# Changing a minibinder against gamma-glutamylcyclotransferase

Our target is a bacterial gamma-glutamylcyclotransferase.

Target sequence: MYYFAYGSNMNLDQMKIRCPDSIFIRRVFLTGYRFVYDGKSYSRRGGVANIVKSAEDIVWGGLFEITESCLKNLDEYEGYPSFYNRKEFQVQDDERNFFNAIAYYRTGKVPSEPSSSYRQEVIQGARDCGLPEEYIKENL

Starting binder: MEELMKKLSPEDRRIFEEMARAMERYYETGNAEEKSRAMRLILALLKRNSGSPEVRALLHRAWKELEKKYGLGGI

Here is the predicted structure of the unmutated complex.
Amino acid sequence: MYYFAYGSNMNLDQMKIRCPDSIFIRRVFLTGYRFVYDGKSYSRRGGVANIVKSAEDIVWGGLFEITESCLKNLDEYEGYPSFYNRKEFQVQDDERNFFNAIAYYRTGKVPSEPSSSYRQEVIQGARDCGLPEEYIKENL
Amino acid sequence: MEELMKKLSPEDRRIFEEMARAMERYYETGNAEEKSRAMRLILALLKRNSGSPEVRALLHRAWKELEKKYGLGGI
């Protein structure tokens, strides 16, 4: 099954620890959403990565192939279903190939600044996945 | 954690302890190299114990506890 990471799980070492059977495939993007830091996480000491509907925007991330056991591990890390929800989203690569991928999200949260260390984790993961530098600079 | 330590070889126990110290140093200093070292060490432990699902499950649980203790868990 496919998994779309747009937060700290874009860090390839972290993803391998959390999901040992995972395979990074390529960078992909989700249309009709924008990246935000919102809500509050005690463990991250601030806002955390989320996606919210925004008709004119896109969210870049990493596409991973995962197993059912990996999905169970991710659910625990993300506090599903209490802290994060998940569903399938349609993402696409640079060559117009489409993938149905699971991604985590939250609703009804207020924008909030992340800690500097958490922001740097997300930025490093974005670079690991080869996300466009302009996207990283403008959105992360 | 005590269950895990009983099941690790002496060498793997030393690796785990160094990994835990690196996480603590990252928490204390913010030095990104310490987090990178800790991640490489737990990955090495998981690889060294690939033949034991029980030990791998305990290692995964222990890593998650350390992430929680040092404020590194979640998305």
């Amino acid at each position: 099954m496919y998994y779309f990471a747009y937060g700290s799980n874009m860090n390839l070492d972290q993803m391998k620890i959390r999901c040992p059977d995972s395979i990074f495939i390529r960078r992909v993007f989700l249309t009709g959403y924008r990246f935000v830091y919102d809500g509050k996480s005690y463990s991250r000491r601030g806002g955390v990565a989320n996606i919210v509907k925004s008709a004119e925007d896109i969210v870049w991330g990493g596409l991973f192939e995962i197993t059912e056991s990996c999905l169970k591990n991710l659910d625990e890390y993300e506090g599903y279903p209490s802290f994060y929800n998940r569903k399938e989203f349609q993402v696409q690569d640079d060559e117009r190939n489409f993938f149905n991928a699971i991604a985590y999200y939250r609703t009804g949260k207020v924008p909030s600044e992340p800690s500097s260390s958490y922001r740097q984790e997300v930025i490093q993961g974005a670079r690991d996945c080869g996300l466009p530098e302009e996207y990283i600079k403008e959105n992360l | 954690m005590e269950e895990l330590m009983k099941k690790l070889s002496p060498e793997d126990r030393r690796i785990f302890e160094e990994m835990a110290r690196a996480m603590e140093r990252y928490y204390e200093t913010g030095n990104a190299e310490e987090k990178s070292r800790a991640m490489r060490l737990i990955l090495a432990l998981l690889k060294r114990n690939s033949g034991s699902p029980e030990v791998r499950a305990l290692l995964h649980r222990a890593w998650k506890e350390l992430e929680k203790k040092y404020g590194l868990g979640g998305i």

Every structure and every effect on binding here is a computed estimate that no experiment has tested.

## M39L and L72I

Our first candidate makes two changes to the binder, M39L in helix 3 and L72I in the C-terminal tail, and predicted binding is about the same. M39 lies against the target's D13, Q14 and I17; the shorter leucine keeps D13 and Q14 but loses I17. Position 72 hydrogen-bonds through its backbone to target R44, and now to R18 too. A loss and a gain may be cancelling. The starting design remains the running best.

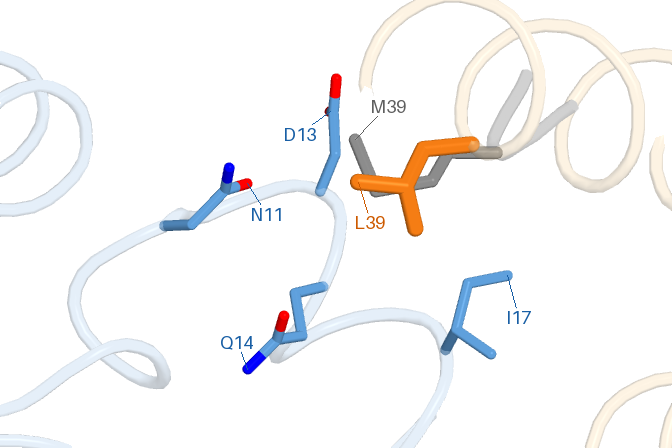
M39L near target N11, D13, Q14 and I17, with the old side chain gray, the new one orange and target residues blue. Dashes in these pictures mark polar contacts in a single prediction; some don't hold up in repeat predictions, and the text doesn't count them.

## Y27F and L72I

Now pair L72I with Y27F in helix 2. Again, predicted affinity hardly moves. Either ring at 27 only grazes target R45, so the tyrosine hydroxyl seems dispensable. I72 keeps the backbone bond to target R44, and the binder's Y26 picks up target S117. We keep neither change.

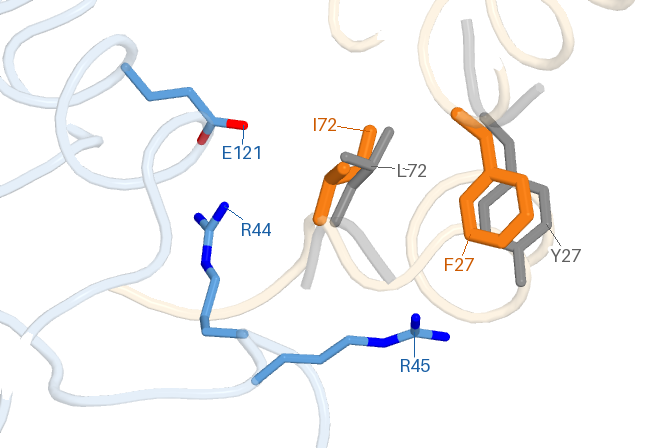
L72I and Y27F with target R44, R45 and E121.

## K35E and I42L

With K35E and I42L, both in helix 3, we get a poorer predicted binder. K35 had a salt bridge to target E121, and I42 rested against target I17. This candidate cannot be placed reliably, so we have no new contacts to read. Putting an acid opposite E121 plausibly creates repulsion, though I42L may share the blame.

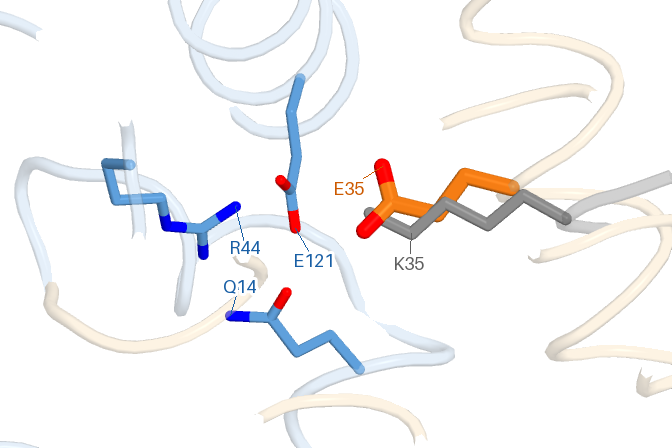
K35E with target Q14, R44 and E121.

## K35R and G73D

Next come K35R and, in the tail, G73D. Predicted binding is stronger. Arginine preserves the salt bridge to target E121 and adds a hydrogen bond to Q14, despite the like charge of R18 nearby. Its broad guanidinium group is well suited to serving separate partners. D73 trades glycine's backbone bond to target R44 for a hydrogen bond to S43. We cannot divide the credit, and both changes enter the running best.

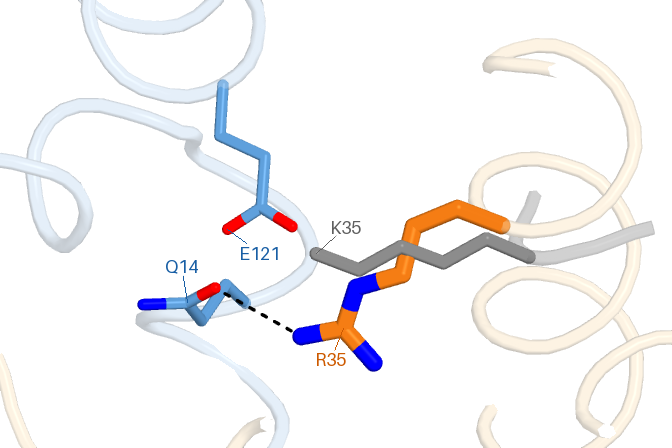
K35R with target Q14 and E121.

## M39I and L72F

The calculation strongly disfavors M39I with L72F. Before, M39 covered target D13, Q14 and I17, and the backbone of L72 bonded to target R18. Afterwards there is no trustworthy model of the complex. One change puts a branch close to the helix backbone and the other adds a bulky ring, but this pair alone cannot tell us which matters.

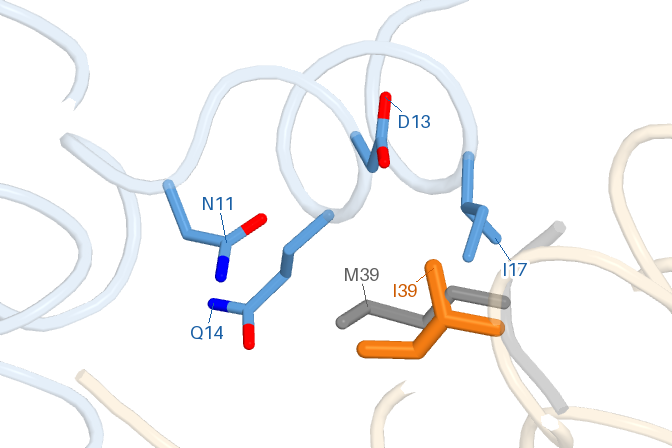
M39I with target N11, D13, Q14 and I17.

## A32I and L72F

Combine L72F with A32I in helix 3, and predicted affinity rises sharply. Alanine had no consistent partner, whereas isoleucine reaches target Q120 and E121. Polar residues like these have methylene groups that a hydrophobic side chain can cover. The backbone of F72 bonds to target R44 as well as R18, and the binder's Y26 settles against E121. The wider contact area may explain the gain, though neither change is isolated. Both join the running best.

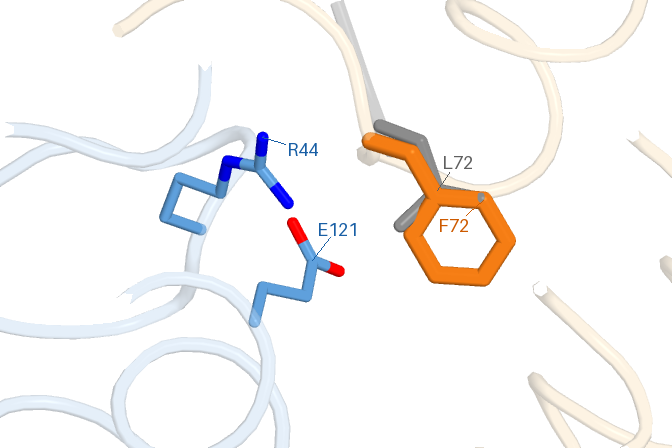
L72F with target R44 and E121.

## Y26M and I75L

Y26M in helix 2, together with I75L at the tail's tip, weakens predicted binding. Y26 touched target S117 and E121 and hydrogen-bonded to the latter; methionine, with no hydroxyl to offer, only brushes S117. L75 keeps its backbone bonds to target S8 and E78 but loses that to Y118, and its side chain exchanges V48 for Y6 and A49. Either disturbance could be costly, and we keep the original residues.

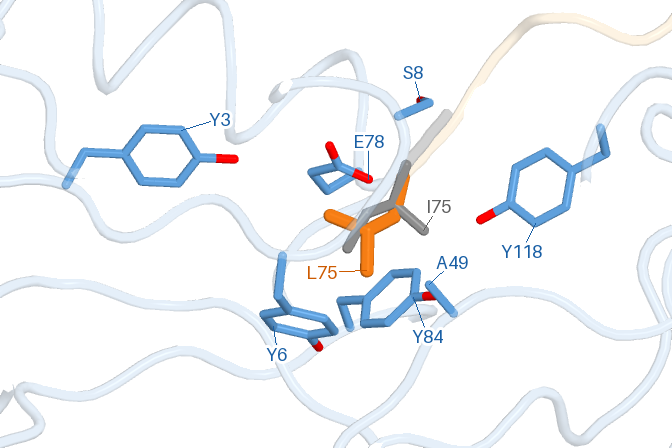
I75L among target Y3, Y6, S8, A49, E78, Y84 and Y118.

## M39I

Here is M39I on its own, and it is a much poorer predicted binder. In the running best, methionine spans target N11, D13, Q14 and I17. Isoleucine retains only D13 and I17. Recall that leucine, alongside L72I, kept Q14 and was tolerated. So hydrophobicity seems insufficient: this site probably wants reach, without a branch beside the backbone. M39I also becomes the likelier culprit in its earlier pairing with L72F.

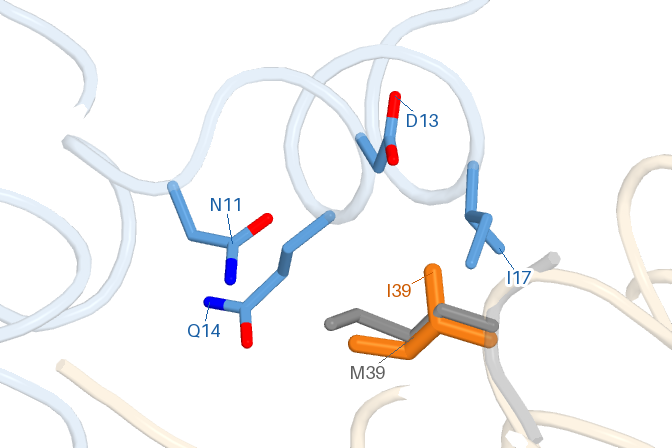
M39I beside target N11, D13, Q14 and I17.

## I32E and R35Y

Predicted affinity falls steeply with I32E and R35Y in helix 3. I32 had covered target Q120 and E121, while R35 linked Q14 and E121. No dependable binding arrangement emerges, so we can only reason from chemistry. The pair brings a negative charge toward E121 and removes the positive charge that complemented it.

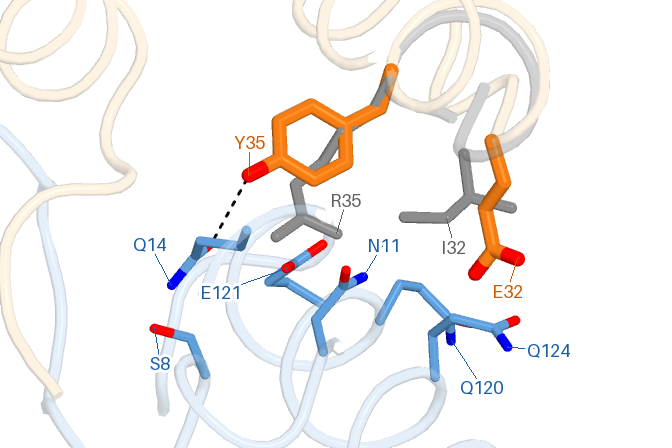
R35Y and I32E with target S8, N11, Q14, Q120, E121 and Q124.

## H60I and E67F

Moving to helix 4, H60I with E67F is heavily disfavored by the calculation. Histidine made only glancing contact with target I17 and P20, and isoleucine just skims I17. E67 had a salt bridge to target R18 and a hydrogen bond to Y77. Phenylalanine lies against both residues but can make neither bond. Losing those polar interactions is a plausible cause, although H60I may contribute.

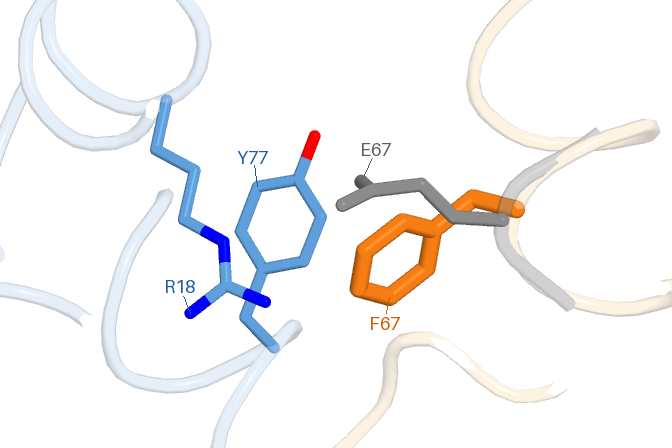
E67F with target R18 and Y77.

## H60R

Take H60R alone, and predicted binding is much stronger. Where histidine hardly met target I17 and P20, arginine rests properly against P20, presumably helped by its long, flexible chain. It shows no new salt bridge. Elsewhere, binder E67 and D73 settle against target Y77, while Y26, I32 and M39 each give up some contact. The gain clearly belongs to this change, though the contacts only partly explain its size. This is our new running best.

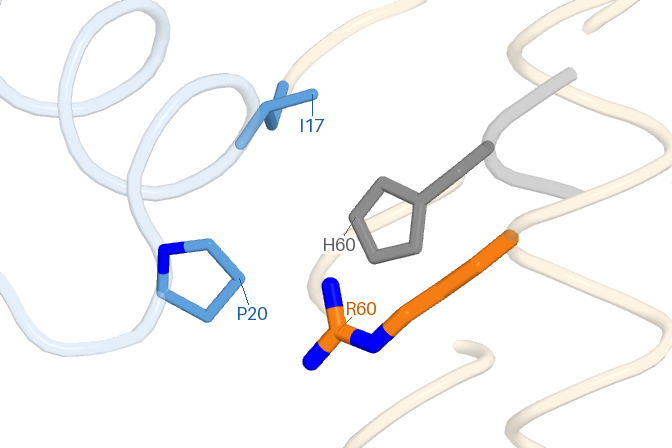
H60R with target I17 and P20.

## M39S and D73F

M39S and D73F together give a far poorer predicted binder. Serine is too short to replace methionine against target Q14 and I17, and merely grazes D13 and I17. In the tail, F73 keeps aspartate's contact with target Y77, adding E76 and a backbone bond to S43. Those additions do not rescue the candidate. Lost coverage at 39 fits what we saw with isoleucine, but the ring at 73 could also be harmful.

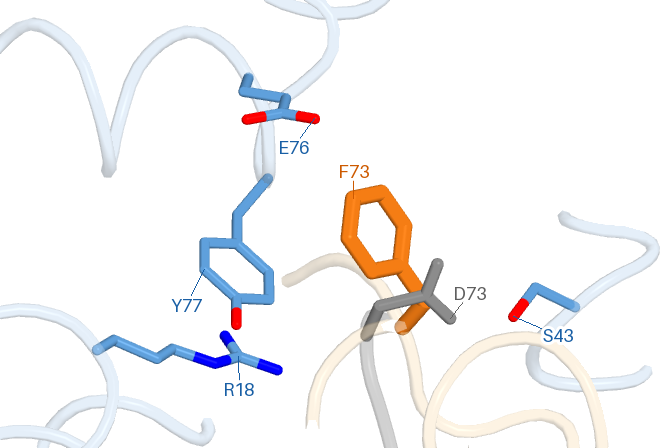
D73F with target R18, S43, E76 and Y77.

## R35K

What about restoring lysine with R35K? Predicted affinity falls. Yet lysine still hydrogen-bonds to target Q14 and forms the salt bridge with E121. The differences are largely elsewhere: binder Y26 and I32 gain contacts, while D73 loses target Y77 and I75 loses F83. Arginine may position the whole binder a little better, but the local contacts do not settle why. R35 stays.

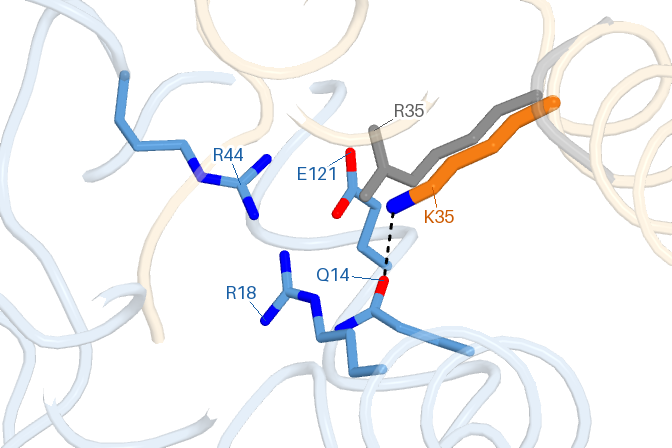
R35K with target Q14, R18, R44 and E121.

## R60Y and F72H

Predicted binding is much weaker for R60Y with F72H. Tyrosine still lies against target P20, and H72 keeps the backbone bond to target R18 while adding R44. Meanwhile, binder E67 and D73 stop resting against target Y77. Touching P20 evidently does not guarantee a good result. Losing arginine's charge or phenylalanine's hydrophobic ring could matter, but the contacts offer no clear explanation.

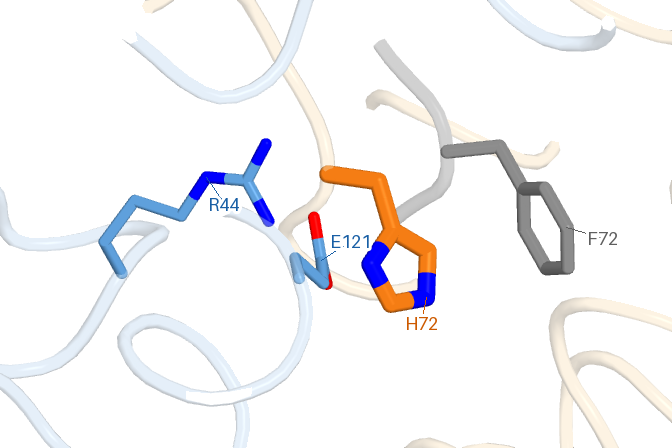
F72H with target R44 and E121.

## L43F

The single change L43F, in helix 3, sends predicted affinity sharply down. Both side chains touch target D13, K16 and I17, so the partners alone tell us little. Far away, the binder's tail shifts and I75 loses target F83. One reading is that leucine already fills the available space, and a larger, rigid ring disturbs how the helix sits.

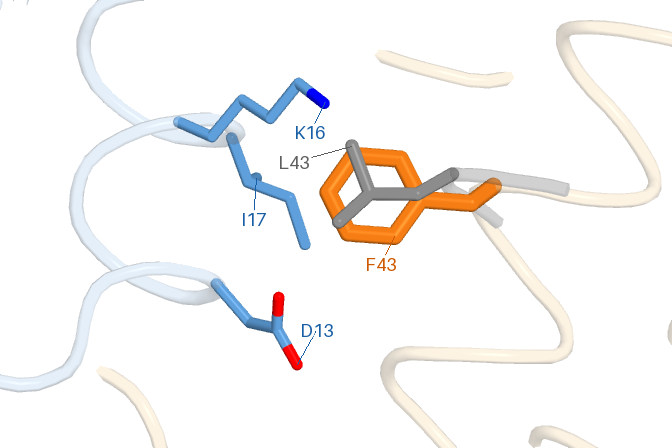
L43F with target D13, K16 and I17.

## G74S

G74S, a small addition to the tail, is strongly disfavored by the calculation. Serine keeps glycine's backbone bond to target R18 and even adds hydrogen bonding to R44. However, binder E67 no longer rests against target Y77, and I75 loses F83. Glycine can adopt backbone angles that other residues find costly, and the tail may need that freedom more than extra bonds.

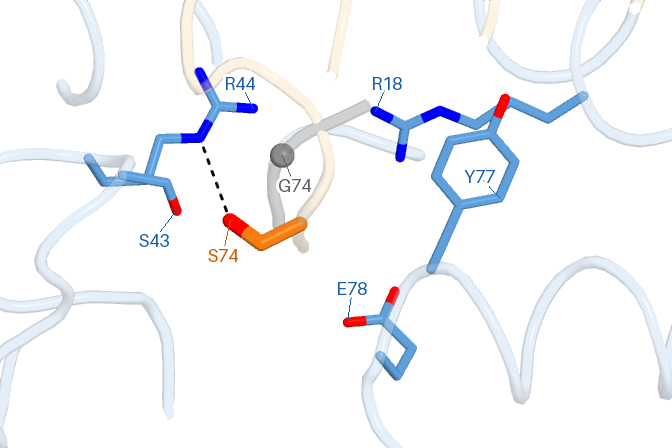
G74S with target R18, S43, R44, Y77 and E78.

## D73E

Lengthening the tail's acid with D73E makes predicted binding much weaker. Glutamate has the same charge, still touches target Y77, and adds a backbone bond to S43. Nearby, binder E67 exchanges close contact with Y77 for a salt bridge to target R18. The contacts do not explain so large a loss. Since the phenylalanine candidate also fared badly, position 73 may simply need a compact residue.

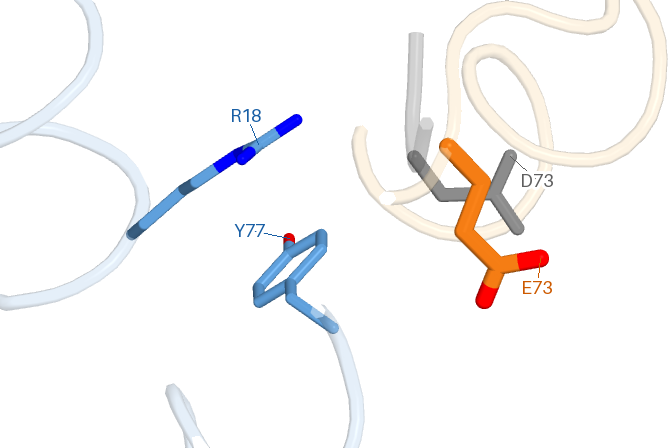
D73E with target R18 and Y77.

## The design we end with

The overall best is the H60R candidate, which carries A32I, K35R, H60R, L72F and G73D. It is a far better predicted binder than the start, with a confidently modeled interface.

Final binder: MEELMKKLSPEDRRIFEEMARAMERYYETGNIEERSRAMRLILALLKRNSGSPEVRALLRRAWKELEKKYGFDGI

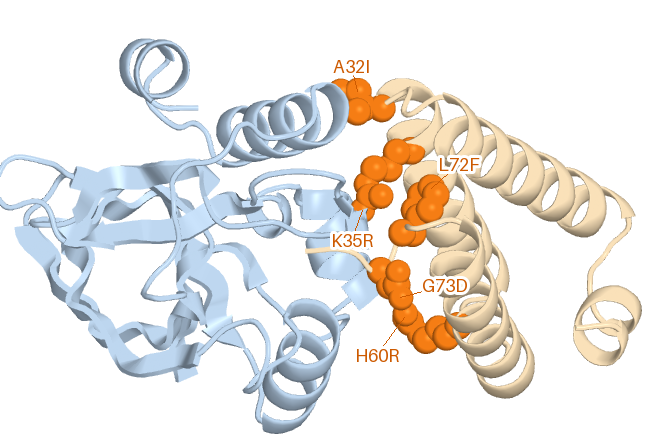
The final complex, with the target pale blue, the binder pale orange and side chains that differ from the start as orange spheres.

So what does this target want? The predictions favor hydrophobic side chains of the right shape around its I17, supplied by binder M39, I42, L43 and W63. Position 39 appears to need reach, and 43 prefers leucine to phenylalanine. Around target Q120 and E121, they favor a hydrophobic residue at 32 and arginine at 35, with Y26 supplying a hydrogen bond. On helix 4, arginine at 60 is preferred beside target P20, while K64 pairs with target E76 and E67 hydrogen-bonds to Y77.

In the tail, the favored combination is F72, a short acid at 73, glycine at 74 and isoleucine at 75. Its backbone bonds to target S8, R18 and R44, and I75 nestles among V48, E78, F83 and Y84. The support for Y26, I32, E67, F72 and I75 comes from paired changes, so treat it more cautiously.

The calculations argue against acids facing target E121, isoleucine or serine at 39, and extra bulk at 43, 73 or 74. Even a conservative change that keeps its local contacts, or adds a hydrogen bond, can lower predicted affinity.